The target is a transglutaminase-like domain-containing protein from the cyanobacterium Scytonema, possibly just one domain of the full protein.

Target sequence: MKKKNLPANSPCEVLQTILAPYAAMKHLDCQDLARVIITVLAEIDIPYEVFVGRVSYQKWQSPKHIWIDIHGEMRIDFRLKHCTRLQADMISSKTMPYGVFNPYDFPEYVYRGDAIYMTVPPKPILEEILDPMRREPVDCSFY

The starting design is a helical minibinder of 63 residues: MSSVTKLKKAILKILMKLEKKISPPKIEKLVKEALEALEKAKTMSDEEAKEYLKKFIEYLESQ

The predicted pose of the binder on its target:
């Protein structure tokens, strides 16, 4: 019997496929990527919450981190690995949450934070965020 | 944003609505079919992909 990656064949995988091109844009940090992602979610009328906080794994704790939840059943986080660069040898990449997933599938990774309001960027701001030649974070009204 | 991208978003929206209405085995089947359709569309021209995904959306809406 083939071991199933949970959740197999779920909407998480479809959303991850849609978001993958944005996640591949290496100039987008967790905050800028979150701004892009909520634009996608808003366009398709999917309710979401943006969180700021920290992620804990055993003795490790991330710096300030941003992620997105959909009904507590789907979590979007493509940037947790960026937070572990100083301690990459202590954390297995095979068990690390990545992409669009059910938080239940990664119980050892404790996400603690507060919901924040993040404005869906207007089209001109979104275009600036997505520009690969940009060298500075986009300064838009945030918080 | 391309019309193909808009169709992919529409597929997701429909699947999320269906997930609340149909059984888990049925939604798992439809998600598998959607992933296969998205992969197949990558091998097509934009016009072919648009027609293909529109037909897939009609299929999903009939579920």
């Amino acid at each position: 019997m083939k071991k199933k990656n949970l959740p197999a064949n779920s909407p998480c995988e479809v959303l991850q496929t849609i978001l993958a091109p944005y996640a591949a844009m290496k100039h987008l940090d967790c905050q800028d990527l979150a701004r892009v992602i909520i634009t996608v979610l808003a366009e398709i009328d999917i309710p979401y919450e943006v969180f700021v906080g920290r992620v804990s794994y055993q003795k490790w704790q991330s710096p300030k981190h941003i992620w997105i939840d959909i009904h507590g059943e789907m979590r979007i986080d493509f940037r947790l690995k960026h937070c572990t660069r100083l301690q990459a040898d202590m954390i297995s990449s095979k068990t690390m949450p990545y992409g669009v997933f059910n938080p239940y599938d990664f119980p050892e990774y404790v996400y603690r934070g507060d919901a924040i309001y993040m404005t869906v960027p207007p089209k001109p701001i979104l275009e600036e965020i997505l520009d690969p030649m940009r060298r500075e974070p986009v300064d838009c009204s945030f918080y | 944003m391309s019309s193909v991208t808009k169709l992919k978003k529409a597929i997701l929206k429909i699947l999320m609505k269906l997930e609340k209405k149909i059984s888990p085995p049925k939604i798992e089947k439809l998600v598998k079919e959607a992933l296969e359709a998205l992969e197949k569309a990558k091998t097509m021209s934009d016009e072919e992909a648009k027609e293909y995904l529109k037909k897939f959306i009609e299929y999903l809406e009939s579920q």

The site spans two helical stretches of the target, Pro11 to Ile18 and Val40 to Ile44, along with neighboring loops and the strand residues Ile70 and Met74. All structures and binding changes here come from computation, not experiment. The starting design has no reliable docked position, and it serves as the first running best.

What does E28Q do in the binder's second helix? It is predicted to be tolerated, ranking about level with the start. Neither version docks convincingly, so there are no contacts to compare, and the start stays.

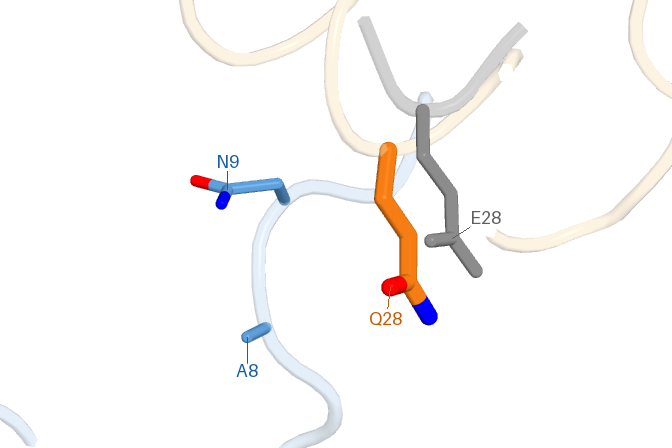
E28Q near target Ala8 and Asn9, with the old side chain gray, the new one orange and target residues blue. Each close-up shows one of several predicted models, with close polar atoms joined by dashes; the description keeps to bonds found in a majority of the models.

How do K6R, A10Q and V31S fare together? The mutant ranks better and becomes the running best. A defined complex appears: Ser31 in the second helix rests against target Asn9 and Ser10, while in the first helix Arg6 grazes target Glu43 and Gln10 has no consistent partner. A small polar serine plausibly suits that polar loop, but no single replacement can take the credit.

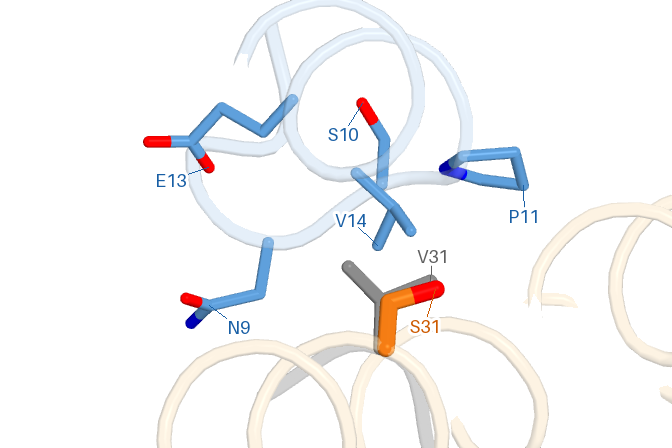
V31S with target Asn9, Ser10, Pro11, Glu13 and Val14.

What about K13F, in the first helix? The predicted effect is negative. Binder Lys13 lies against target Ile44 and forms a salt bridge with Asp45. Phenylalanine cannot pair with that charge, which may be why the model no longer places the binder reliably.

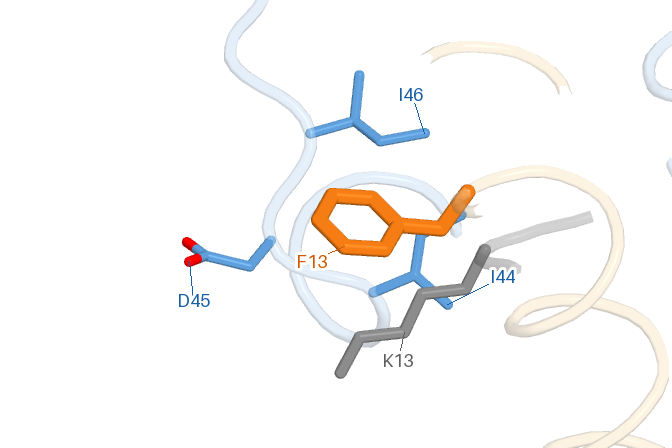
K13F beside target Ile44, Asp45 and Ile46.

How does L15F, on the same helix, compare? It is predicted to weaken binding. The binder's Leu15 sits against target Val14, and with phenylalanine the docking becomes uncertain. The rigid ring may be too bulky for this spot.

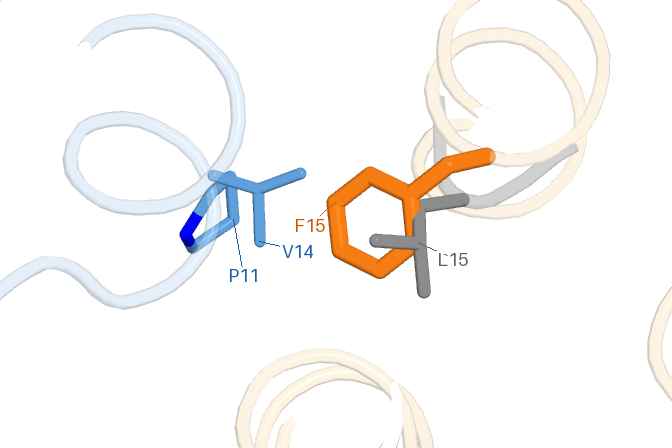
L15F with target Pro11 and Val14.

What happens with E28N? This mutant ranks worse. In the running best, binder Glu28 leans on target Asn9, whereas the asparagine version has no dependable placement. It is both shorter and uncharged, and the contacts don't reveal which difference matters.

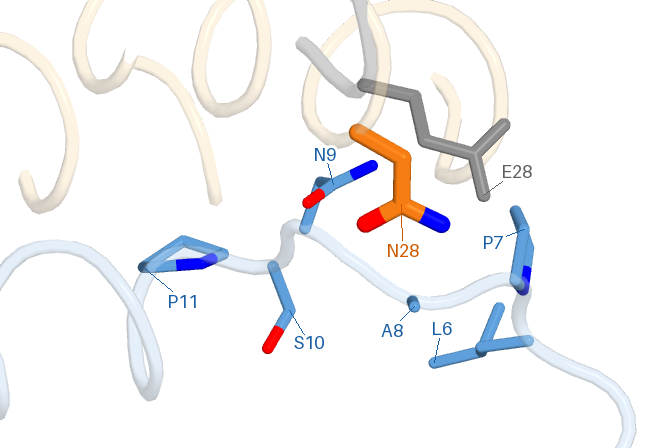
E28N alongside target residues Leu6 through Pro11.

And K13Y? It is predicted to be damaging, and the binder again lacks a clear position. Despite its hydroxyl, tyrosine cannot reproduce the salt bridge to target Asp45. Both aromatic results suggest that a flexible, positive side chain suits this position.

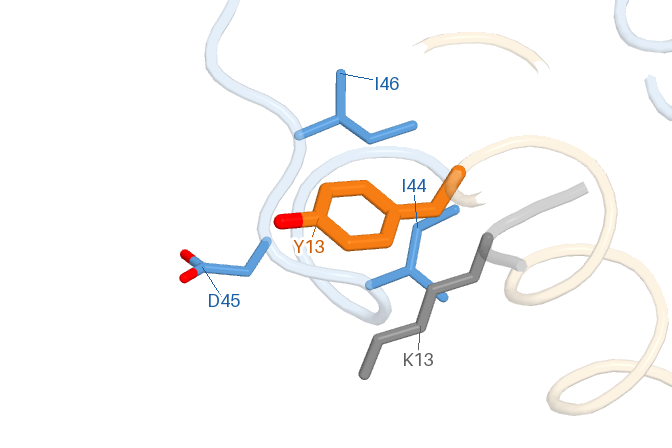
K13Y beside target Ile44, Asp45 and Ile46.

What comes of S31T? The replacement is predicted to diminish binding. Threonine keeps the hydroxyl of binder Ser31 but adds a methyl group, and the defined complex is lost. Room beside target Asn9 and Ser10 may be tight for a branched side chain, which the original valine also is.

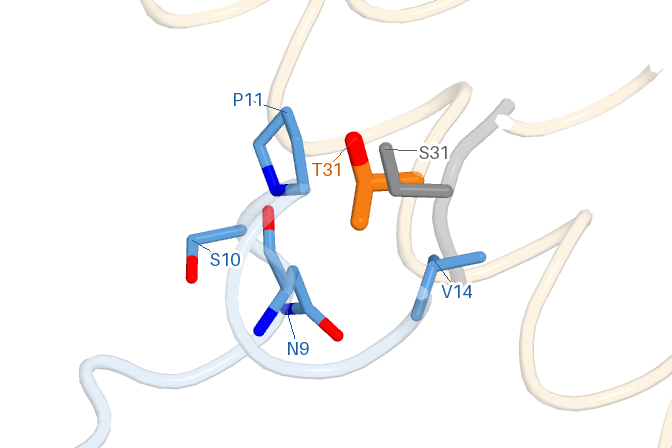
S31T with target Asn9, Ser10, Pro11 and Val14.

Where does the combination of K9H, E28H and L35M land? It ranks worse, with no trustworthy docking. The mutant alters binder Lys9, which touches target Val40 and pairs with Glu43; binder Glu28, next to target Asn9; and binder Leu35, which covers target Glu13 and Val14. Any of these could be responsible.

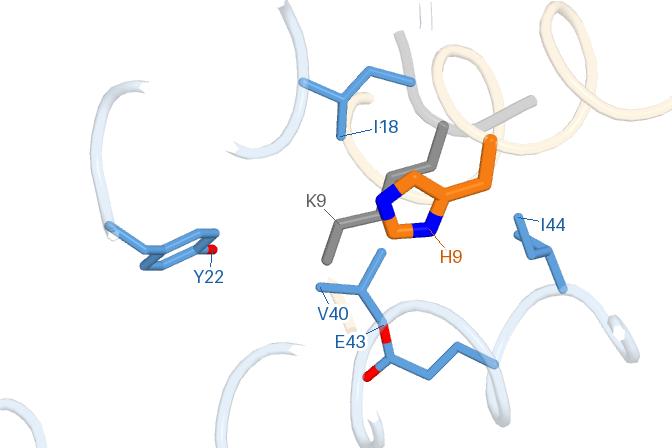
K9H among target Ile18, Tyr22, Val40, Glu43 and Ile44.

What does T5P do, early in the first helix? It is predicted to be advantageous and joins the running best. Neither threonine nor proline contacts the target consistently, so contacts don't explain the gain. Proline often fits the first turn of a helix, and its effect may be indirect.

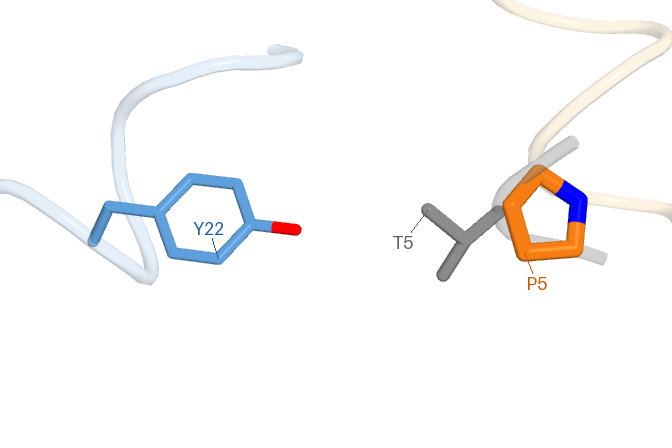
T5P with target Tyr22.

How about reversing a charge with K9E? The predicted effect is negative. Binder Lys9 lies against target Val40, Glu43 and Ile44, with a salt bridge to Glu43. Glutamate keeps the valine and isoleucine contacts but loses Glu43, which probably repels it. New contacts from binder Leu12 to target Ile46, and binder Leu35 to target Thr17, do not compensate.

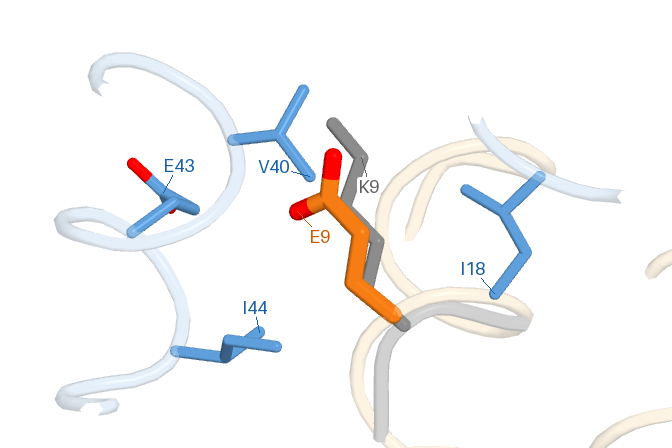
K9E with target Ile18, Val40, Glu43 and Ile44.

What follows from L12K in the first helix? It ranks far worse. Binder Leu12 nestles among target Val14, Leu15, Ile18 and Ile44, all hydrophobic. Burying a charge there is probably costly, and the lysine mutant finds no convincing position.

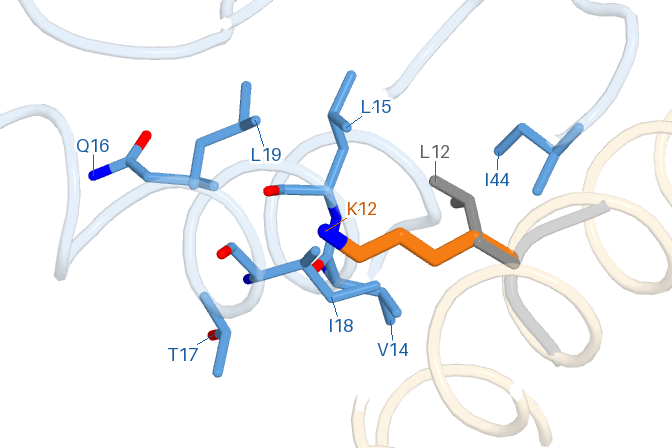
L12K laid onto the earlier design's pose, with target Val14 through Leu19 and Ile44.

What if L12I, E28D and K32R arrive together? The trio is predicted to be tolerated, ranking about the same, and is not carried forward. Ile12 keeps target Val14, Leu15 and Ile18, trading Ile44 for Pro11. Binder Asp28 hydrogen-bonds to target Ser10 instead of resting on Asn9, while Arg32 loses the contact that lysine makes with that asparagine. Gains and losses may cancel.

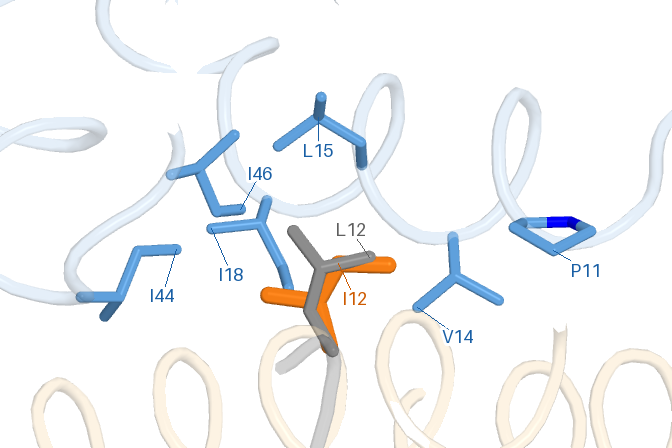
L12I with target Pro11, Val14, Leu15, Ile18, Ile44 and Ile46.

How does K9M turn out? It is predicted to boost binding greatly and becomes the running best. Methionine gives up the salt bridge to target Glu43, keeps Val40 and Ile44, and reaches Leu15 and Ile18. A flexible nonpolar chain seems to suit this greasy pocket better than a charged one.

The neighbors adjust too. Binder Arg6 now rests on target Ile44 and hydrogen-bonds to the backbone of Glu43. Binder Lys13 swaps its packing on Ile44 for a hydrogen bond to that residue's backbone, and binder Leu12 lets go of target Ile18 and Ile44.

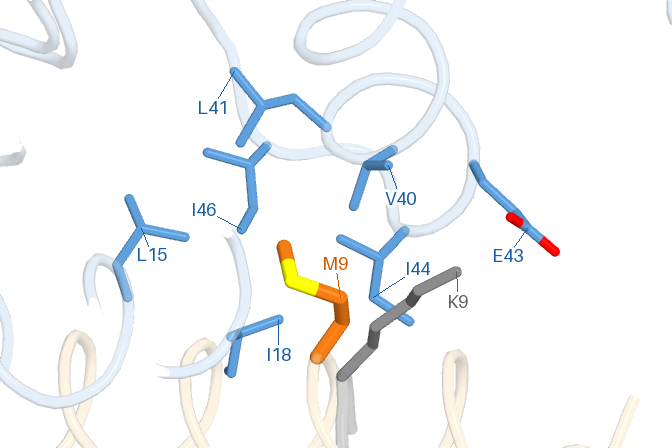
K9M among target Leu15, Ile18, Val40, Leu41, Glu43, Ile44 and Ile46.

What is the effect of E19H, further along the first helix? Binding is predicted to weaken sharply. Histidine touches target Pro11 just as glutamate does, though binder Glu28 loses its contact with target Asn9. That small shift hardly explains so large a drop.

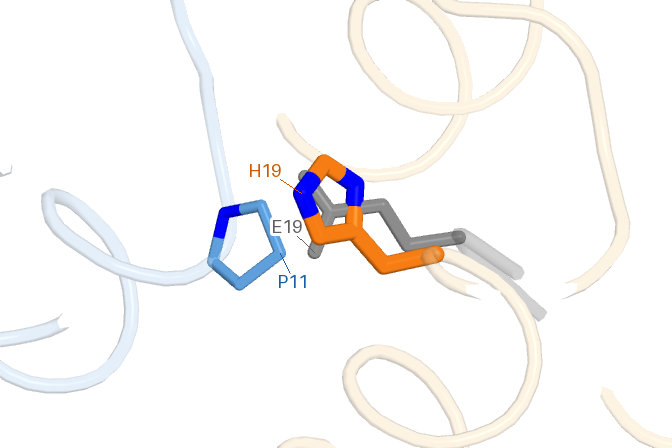
E19H next to target Pro11.

How do M9L, L12G and S31D perform as a set? They are predicted to be very damaging, leaving the docking unresolved. Leucine changes the shape of the pocket-filling binder Met9, glycine removes the side chain covering target Pro11, Val14 and Leu15, and aspartate brings a charge beside target Asn9 and Ser10. Their separate effects are unknown.

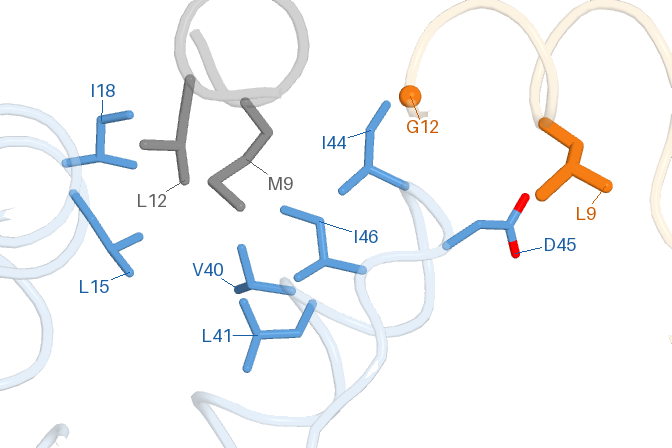
M9L and L12G laid onto the earlier design's pose, with target Leu15, Ile18, Val40, Leu41, Ile44, Asp45 and Ile46.

What does M9W bring? The mutant ranks far worse. Tryptophan keeps methionine's partners, target Leu15, Ile18, Val40 and Ile44, and adds Leu19, but binder Leu38 comes away from target Thr17. The large ring may wedge the proteins slightly apart, so touching more residues need not mean a better fit.

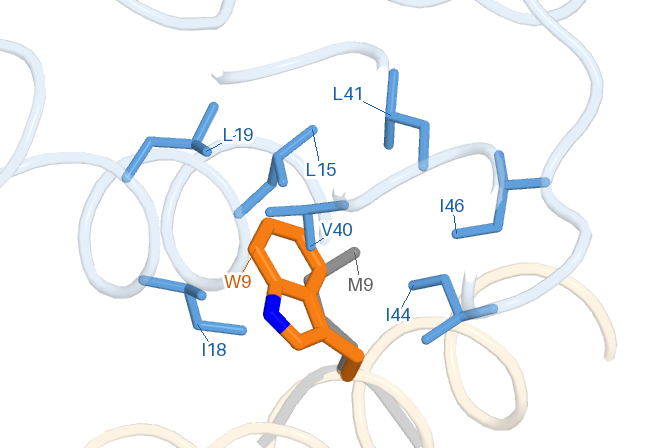
M9W among target Leu15, Ile18, Leu19, Val40, Leu41, Ile44 and Ile46.

The best design overall carries T5P, K6R, K9M, A10Q and V31S. It ranks far better than the start, and its interface is predicted with confidence.

Final sequence: MSSVPRLKMQILKILMKLEKKISPPKIEKLSKEALEALEKAKTMSDEEAKEYLKKFIEYLESQ

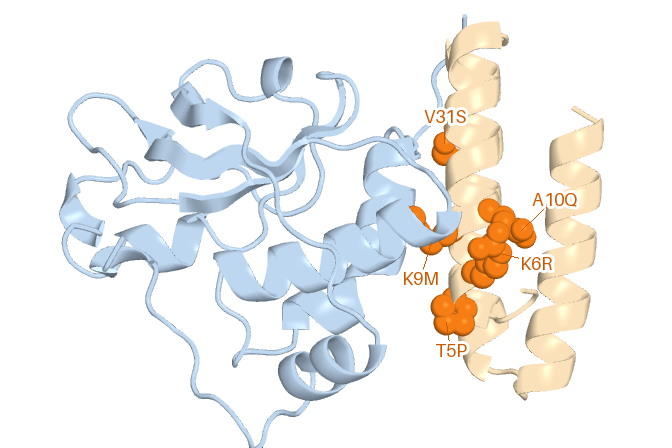
The final complex, with the target pale blue, the binder pale orange and side chains that differ from the start as orange spheres.

The predictions favor a nonpolar core on the binder's first helix. Position 9 does best with flexible methionine among target Leu15, Ile18, Val40 and Ile44, even at the cost of a salt bridge. Position 12 calls for leucine, or possibly isoleucine, against target Val14 and Leu15. Binder Leu15 adds contact with target Val14, and Met16 covers target Ile46 and Met74.

Around that core, the favored design has Arg6 and Lys13 hydrogen-bonding to the target backbone at Glu43 and Ile44, Glu19 beside target Pro11, and proline at position 5. On the second helix, small Ser31 and Glu28 meet the target's Asn9 loop, while Leu35 and Leu38 rest on the target helix around Thr17.

The predictions argue against charges at binder positions 9 and 12, tryptophan at 9, aromatic rings at 13 and 15, histidine at 19, asparagine at 28 and threonine at 31.